# Nanobody substitutions against a PilZ domain-containing protein

The target is a PilZ domain-containing protein from Pseudomonas.

Target sequence: MGQLDQQYSEKRDFIRMTVDAEVTATARGQRIQATCHDLSGNGIQLRAKCDWALGEKVEVHLPSHSQELADYNAMTEVVRVEELPDGYRILGLSVIRP

Starting nanobody, numbered sequentially along the chain: EVQLVESGGGLVQPGGSLRLSCAASGRTDSLDAMAWFRQAPGQEREFVAGIFIFIEFPLYADSVRGRFTNSRDNSKNTLYLQMNSLRAEDTAVYYCAADDEGSDSDVRDPESWQYWGQGTLVTVSS

Folding the sequences together gives this model.
Amino acid sequence: MGQLDQQYSEKRDFIRMTVDAEVTATARGQRIQATCHDLSGNGIQLRAKCDWALGEKVEVHLPSHSQELADYNAMTEVVRVEELPDGYRILGLSVIRP
Amino acid sequence: EVQLVESGGGLVQPGGSLRLSCAASGRTDSLDAMAWFRQAPGQEREFVAGIFIFIEFPLYADSVRGRFTNSRDNSKNTLYLQMNSLRAEDTAVYYCAADDEGSDSDVRDPESWQYWGQGTLVTVSS
């Protein structure tokens, strides 16, 4: 389990929780597994093998860490992309409020 | 400019339950996160549970996962901590915390939080 590198995470105005959690992300009908590196009240950073670009609408399913709570779904928009080797990307996602 | 007031602490037997409340007042519309911490005598203040307000996503320390439930009444800006199956090691002063101005720091670090309540004592004793 890797620790998020502070340098490639965009700084946010929100307090955050650095995690290494498996999540499901869906865009354009394509569902993939991704790793959530951190989350805050307004943003999610994922690492995933994908070709999604700035402006893509991505639904993220975040599993609850509490067995007493339902899983959470968030609709997001890609606001940052960093290319990684082997088809991976780091996506900065901004949570869209309903 | 934000005030936090905890309530609901008390004496309870092992295996019992308590519900803590934290009422937030003042300029609460900019809050992005709230949390519960606890401190037992001779120990450092310890993260218990938190919530990201906008996405309503709760977070828990491993020691309380499955026993405590963190929830929020959006209309009243009140954070609740339902504590079930209480144990002697849960004895502590419980503090409410809130944040409206982000930093490059983690929710589990007490120094990341700007606003604190006065604390409410929970004693778990037979």

All structures and outcomes here come from computation rather than measurement.

## Phe52Leu, Phe54Tyr, Ser103Arg

Problem: How do Phe52Leu, Phe54Tyr and Ser103Arg affect binding relative to the parent sequence, the best design so far?

Solution: Predicted binding is reduced, and the parent stays. Binder Phe52, in CDR2, originally touches target Ile15, Arg16, Met17, Leu39, Ser40 and Gly41. Leucine may fill this broad site less well, but the mutant cannot be placed reliably, and the other substitutions could contribute.

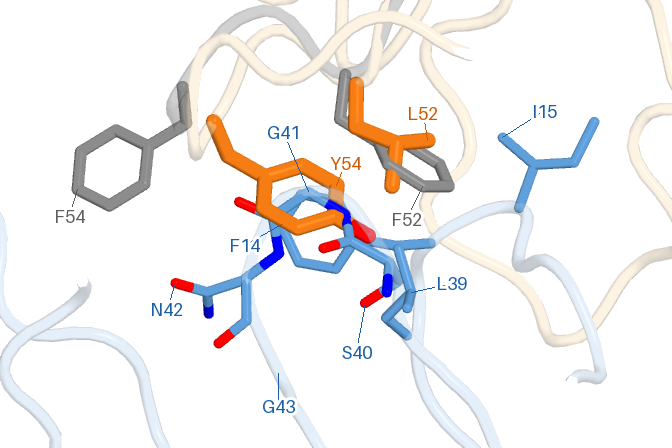
Phe52Leu and Phe54Tyr overlaid on the parent pose (old side chains gray, new orange), with target Ile15, Leu39 and Gly41 in blue. The close-ups each come from a single predicted structure, whose polar contacts are dashed; the discussion ignores those that don't recur across predictions.

## Asp32Leu, Phe54Arg, Ser112Gly

Problem: Do Asp32Leu, Phe54Arg and Ser112Gly loosen the binder's hold?

Solution: No, the predicted hold is about the same, so the parent stays. Binder residue 32 shifts from target Phe14 to Asp13, while binder Arg54 replaces packing against target Arg97 with hydrogen bonds to Asn42 and Arg97. Binder residue 112 leaves target Ile15, and binder Val107 loses its backbone bond to target Arg16. Gains and losses may cancel.

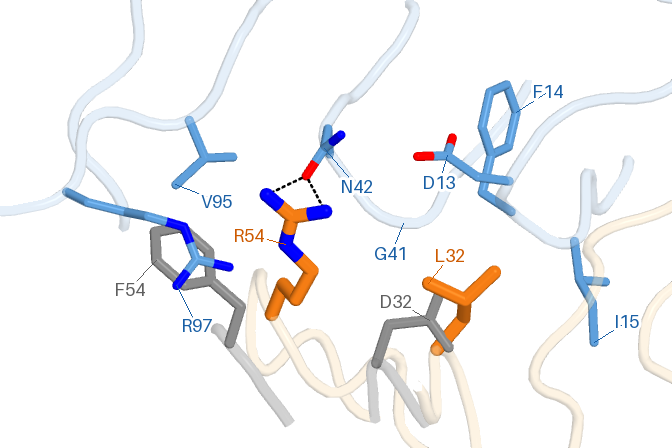
Phe54Arg and Asp32Leu with target Asp13, Phe14, Asn42 and Arg97.

## Gly102Leu, Asp104Thr

Problem: Is Gly102Leu with Asp104Thr an improvement?

Solution: No, it is a predicted step backward and is dropped. In the parent's CDR3, Gly102 forms a backbone hydrogen bond with target Asp13, while binder Asp104 has no stable contact. That bond may need glycine's flexibility, though the mutant's position is uncertain.

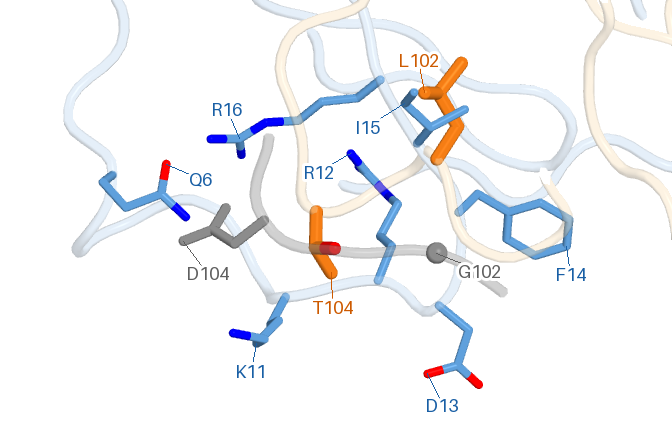
Gly102Leu and Asp104Thr overlaid on the parent pose, with target Asp13 and Arg16.

## Phe52Asn, Arg108Ser, Ser112Arg

Problem: Should the Phe52Asn, Arg108Ser, Ser112Arg mutant bind worse than the parent sequence?

Solution: Yes, it is expected to bind worse and is discarded. Small, polar asparagine replaces the binder's widely contacting Phe52 ring. Binder Arg108 and Ser112 previously rest against target Met17 and Ile15, respectively. No dependable pose emerges, so disrupted hydrophobic packing is only an inference.

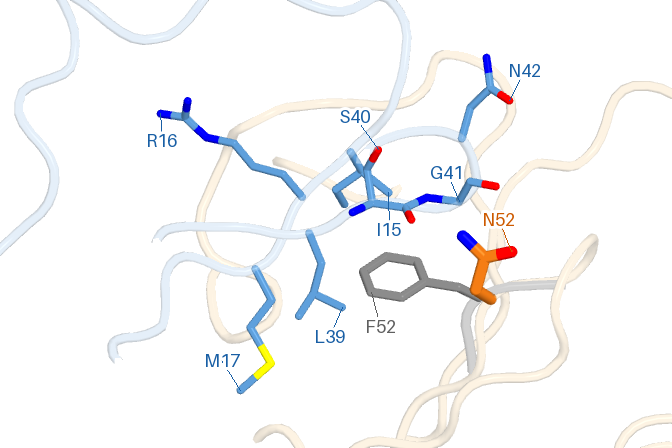
Phe52Asn overlaid on the parent pose, with target Ile15, Met17 and Leu39.

## Asp99Met, Ser105Asp, Asp106Trp

Problem: What do Asp99Met, Ser105Asp and Asp106Trp do to binding?

Solution: Predicted binding falls sharply, and the parent stays. There, binder Asp99 touches target Ile15, while binder Ser105 and Asp106 hydrogen-bond to the backbone of target Arg16 and Thr18. Bulkier residues might upset this pairing along the target strand, but the new contacts are unresolved.

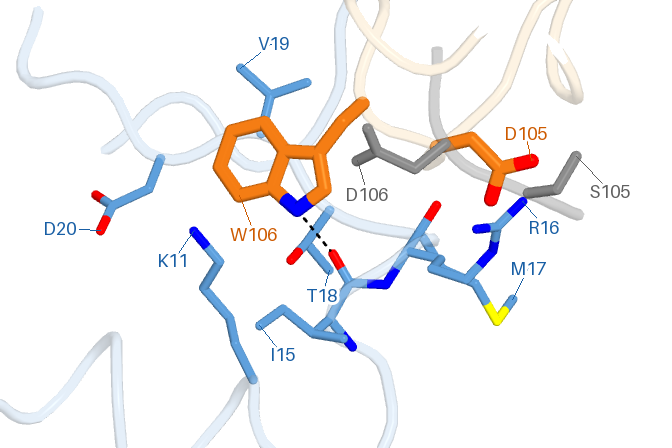
Asp106Trp and Ser105Asp with target Arg16, Met17 and Thr18.

## Pro58Leu, Val107Ile

Problem: Do Pro58Leu and Val107Ile weaken the hold?

Solution: No, the modelled hold becomes firmer, and this mutant becomes the parent sequence. Like valine, binder Ile107 touches target Ile15, Arg16 and Met17 and pairs with the Arg16 backbone. Its extra carbon may improve the hydrophobic fit. Binder residue 58 has no persistent contact before or after, yet could adjust CDR2: binder Ile55 now reaches target Asn42, and binder Phe57 reaches target Met17. Neither substitution can be credited alone.

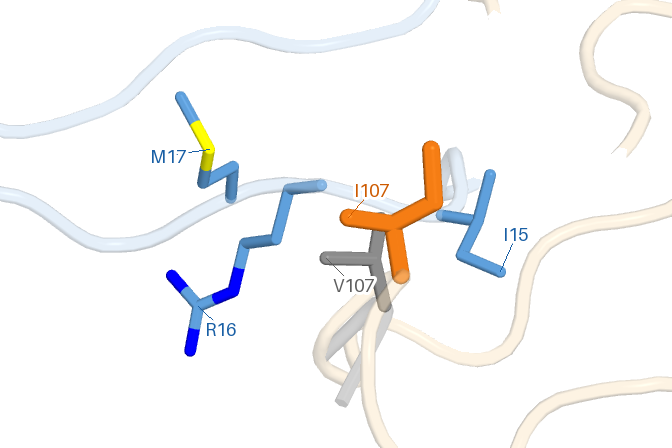
Val107Ile with target Ile15, Arg16 and Met17.

## Phe54His, Gly102Tyr

Problem: Do Phe54His and Gly102Tyr improve on the new parent?

Solution: No, they are a large predicted setback and are dropped. In this parent, Phe54 lies against target Val95, and binder Gly102 only grazes target residues 13 to 15. Tyrosine, like leucine earlier, may distort CDR3, although no trustworthy pose shows this.

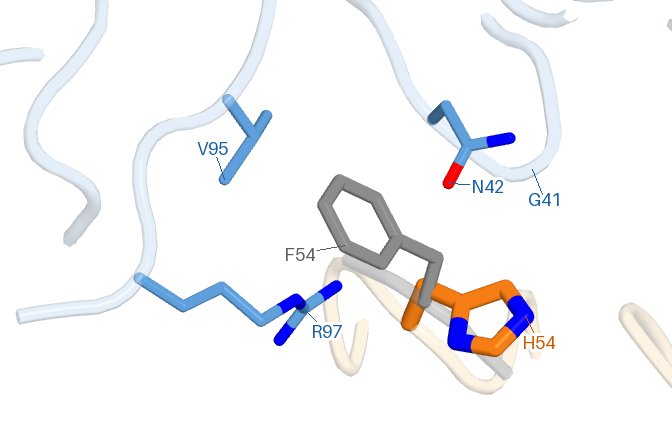
Phe54His with target Asn42, Val95 and Arg97.

## Phe54Trp, Asp106Met

Problem: Should Phe54Trp with Asp106Met bind worse than the parent?

Solution: Yes, far worse by prediction, so neither is kept. Tryptophan enlarges the ring beside target Val95, and methionine removes the binder carboxylate that hydrogen-bonds to the backbone of target Thr18. Either could matter, as the mutant has no clear placement.

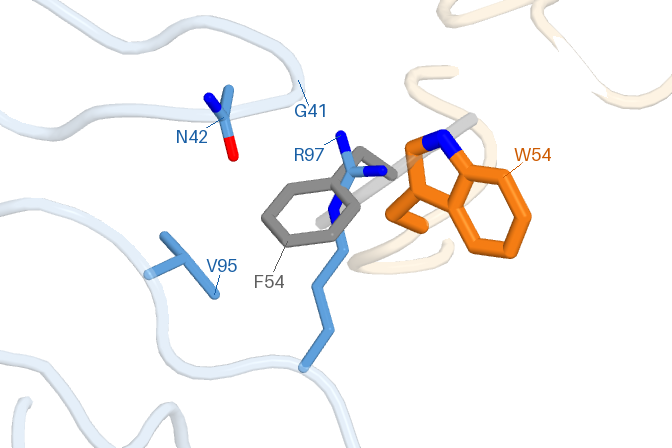
Phe54Trp with target Gly41, Val95 and Arg97.

## Ser105Tyr, Asp106Gly

Problem: What is the binding consequence of Ser105Tyr and Asp106Gly?

Solution: Computed binding is greatly reduced, and the parent stays. Both original residues hydrogen-bond to the target strand, at Arg16 and Thr18. The new contacts are uncertain, but a bulky ring beside a flexible glycine could reshape this part of CDR3.

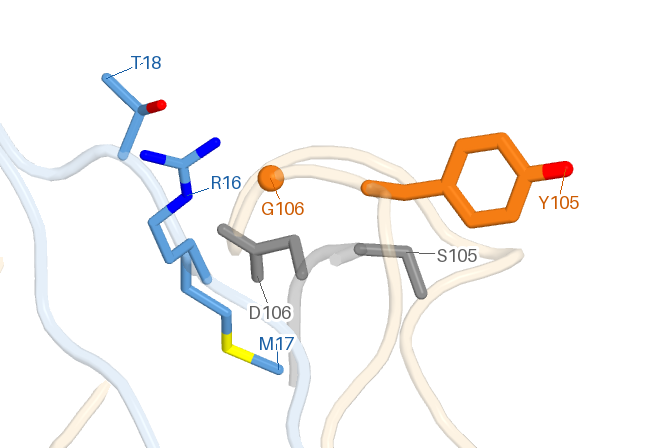
Asp106Gly and Ser105Tyr with target Arg16, Met17 and Thr18.

## Phe54Pro, Phe57Tyr

Problem: Do Phe54Pro and Phe57Tyr reduce the binder's grip?

Solution: Yes, the predicted grip is much weaker, and both are discarded. Binder Phe57 normally nestles among target Met17, Leu39, Leu62 and Tyr72. Burying a hydroxyl there may be costly, and proline could bend CDR2 near target Val95. No reliable pose distinguishes these explanations.

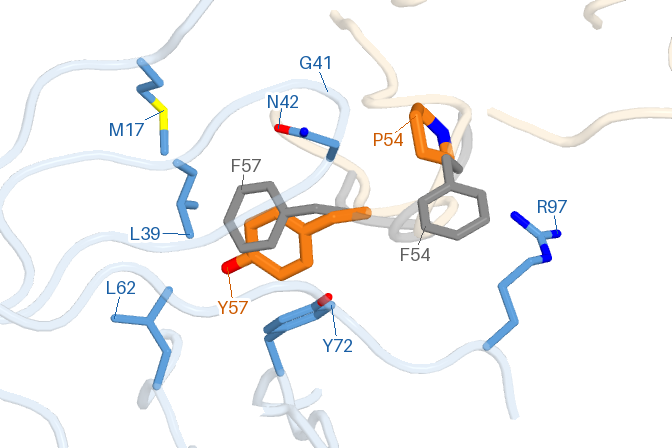
Phe57Tyr and Phe54Pro overlaid on the parent pose, with target Met17, Leu39, Leu62 and Tyr72.

## Phe57Trp, Ile107Gln, Ser112Asn

Problem: Are Phe57Trp, Ile107Gln and Ser112Asn an improvement?

Solution: No, they are a large computed step backward, and the parent stays. Tryptophan may overfill the site of binder Phe57, while the other substitutions put polar amides where the parent meets target Ile15. Both ideas are tentative because the mutant's binding geometry is unsettled.

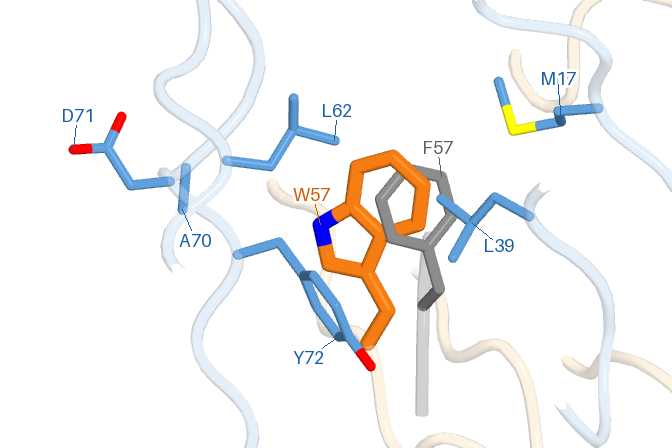
Phe57Trp with target Met17, Leu39, Leu62 and Tyr72.

## Phe54Asp, Ile107Leu

Problem: Should Phe54Asp with Ile107Leu bind less well than the parent?

Solution: Yes, weaker binding is expected, so neither is kept. Binder residue 54 loses target Val95 and only brushes Gly41. Binder Leu107 retains target Ile15, Met17 and the backbone bond to Arg16, but no longer packs against Arg16. Aspartate's short reach and leucine's different branching may both cost packing.

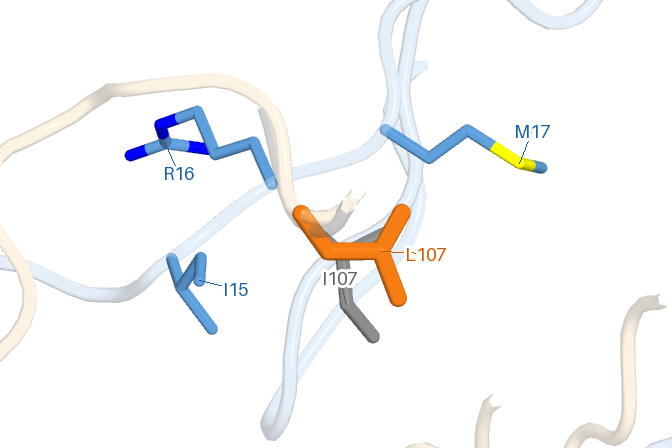
Ile107Leu with target Ile15, Arg16 and Met17.

## Phe54Trp, Asp106Asn

Problem: How does binding respond to Phe54Trp and Asp106Asn?

Solution: Predicted binding drops steeply, and the parent stays. Asparagine is close in shape to the aspartate that bonds to target Thr18, yet this mutant also lacks a credible pose. Tryptophan near target Val95, the lost charge at binder position 106, or both may be responsible.

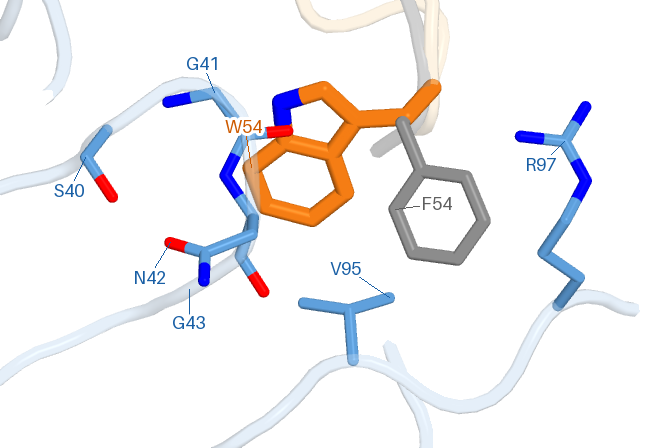
Phe54Trp overlaid on the parent pose, with target Asn42, Val95 and Arg97.

## Ser105Leu, Asp106Tyr

Problem: Do Ser105Leu and Asp106Tyr lessen the hold?

Solution: Yes, the modelled hold is greatly reduced, and both are dropped. Larger side chains replace two small residues that bond to target Arg16 and Thr18. This stretch may tolerate little bulk, though the mutant's contacts cannot be established.

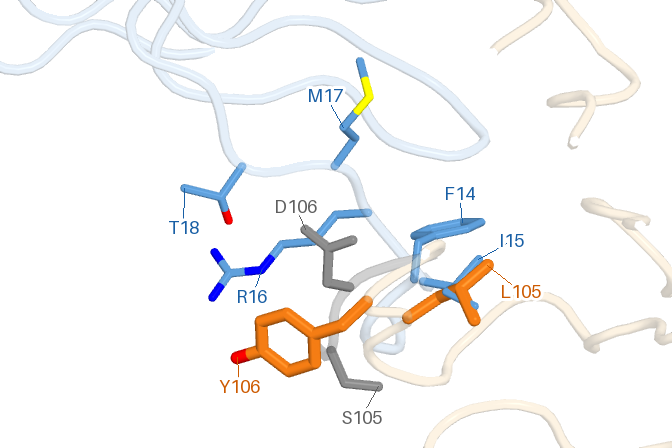
Asp106Tyr and Ser105Leu overlaid on the parent pose, with target Arg16 and Thr18.

## Phe54Arg, Asp99Ala, Ser105Gly

Problem: Do Phe54Arg, Asp99Ala and Ser105Gly improve on the parent sequence?

Solution: Yes, they are a predicted improvement, and all three carry forward. Binder residue 54 moves from target Val95 to Asn42. Binder Ala99 still touches target Ile15, perhaps suiting that hydrophobic residue better than charged aspartate. Binder Gly105 keeps the backbone bond to target Arg16, and binder Ser103 gains one to target Ile15, possibly helped by glycine's flexibility. The individual contributions are not separated.

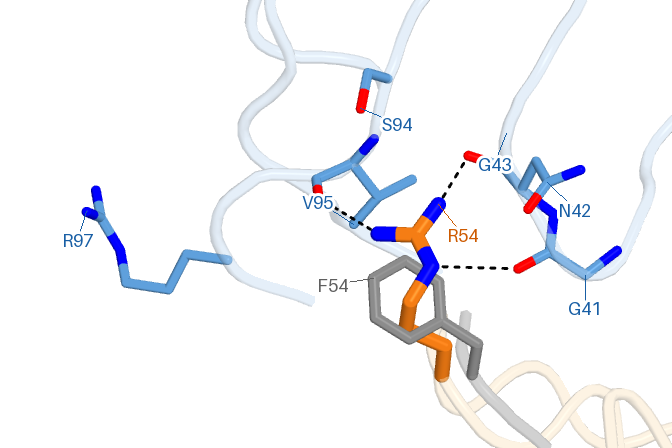
Phe54Arg with target Asn42, Val95 and Arg97.

## Ala33Tyr, Phe52Val

Problem: Should Ala33Tyr with Phe52Val bind worse than this new parent?

Solution: Yes, it is expected to bind far worse and is discarded. Binder Ala33, in CDR1, scarcely reaches target Ile15, and tyrosine might crowd that spot. Valine probably cannot span target residues 15 to 17 and 39 to 41 as binder Phe52 does. The mutant's pose is too uncertain to check.

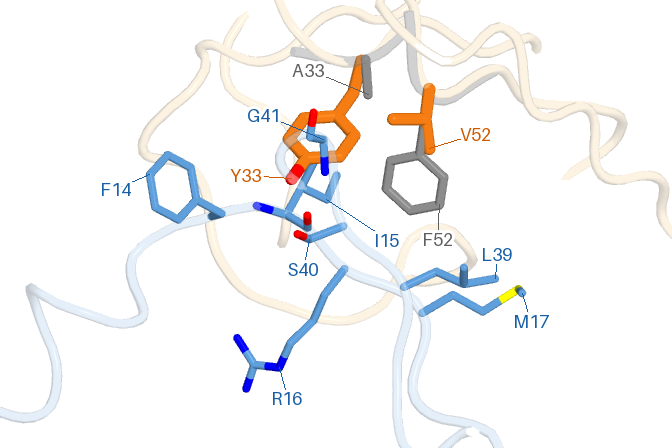
Phe52Val and Ala33Tyr overlaid on the parent pose, with target Ile15, Met17 and Leu39.

## Asp32Leu, Ile55Leu

Problem: Do Asp32Leu and Ile55Leu loosen the hold?

Solution: No, the predicted hold becomes much firmer, and both are kept. Binder Leu32 rests on target Gly41, which aspartate only skims. Binder Leu55 keeps target Val95 and a backbone hydrogen bond with Tyr72, and adds target Leu39 and Gly43. Glycines leave flat patches that leucines may cover well.

Binder Ser103 now bonds to the backbone of target Ile15 through its side chain, while binder Asp106 and Arg108 lose their bonds to target Thr18. The added packing apparently outweighs those losses. Asp32Leu also appears in an earlier neutral mutant, but neither leucine is tested alone.

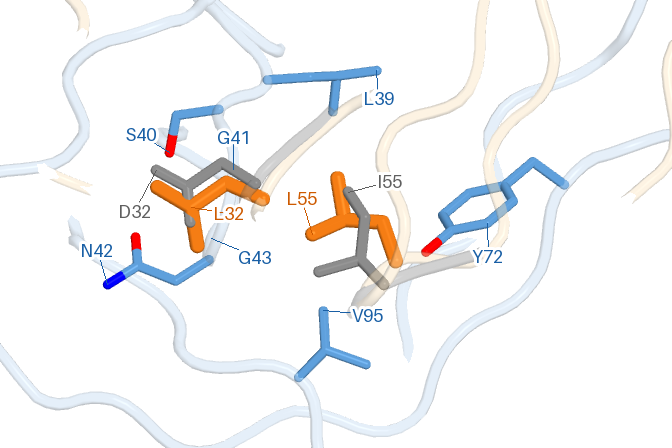
Ile55Leu and Asp32Leu with target Leu39, Gly41, Gly43, Tyr72 and Val95.

## What the predictions favor

The best design carries Asp32Leu, Phe54Arg, Ile55Leu, Pro58Leu, Asp99Ala, Ser105Gly and Val107Ile. It has a confidently modelled interface and is predicted to bind far better than the starting nanobody.

Final sequence: EVQLVESGGGLVQPGGSLRLSCAASGRTDSLLAMAWFRQAPGQEREFVAGIFIRLEFLLYADSVRGRFTNSRDNSKNTLYLQMNSLRAEDTAVYYCAAADEGSDGDIRDPESWQYWGQGTLVTVSS

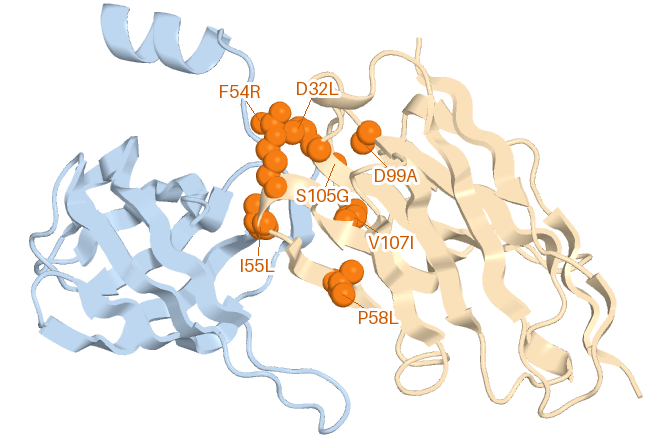
The final complex, with the target pale blue, the binder pale orange and substituted side chains as orange spheres.

The predictions favor hydrophobic cover over target Ile15, Met17, Leu39 and Gly41. The binder supplies it through phenylalanines at 52 and 57, leucines at 32 and 55, and isoleucine at 107, supported by Leu59, Ala99 and Trp113. Binder Gly105 and Ile107 pair with the backbone of target Arg16, and salt bridges join binder Glu56 to target Arg97 and binder Asp104 to target Arg16.

They also favor arginine at binder position 54, small residues at 102 and 105, and aspartate at 106, although the final contacts do not explain that last preference. They disfavor mutants that shrink Phe52, enlarge Phe57, make residue 107 polar or add bulk at 102, 105 or 106. Every mutant combines substitutions, so each positional preference remains an inference.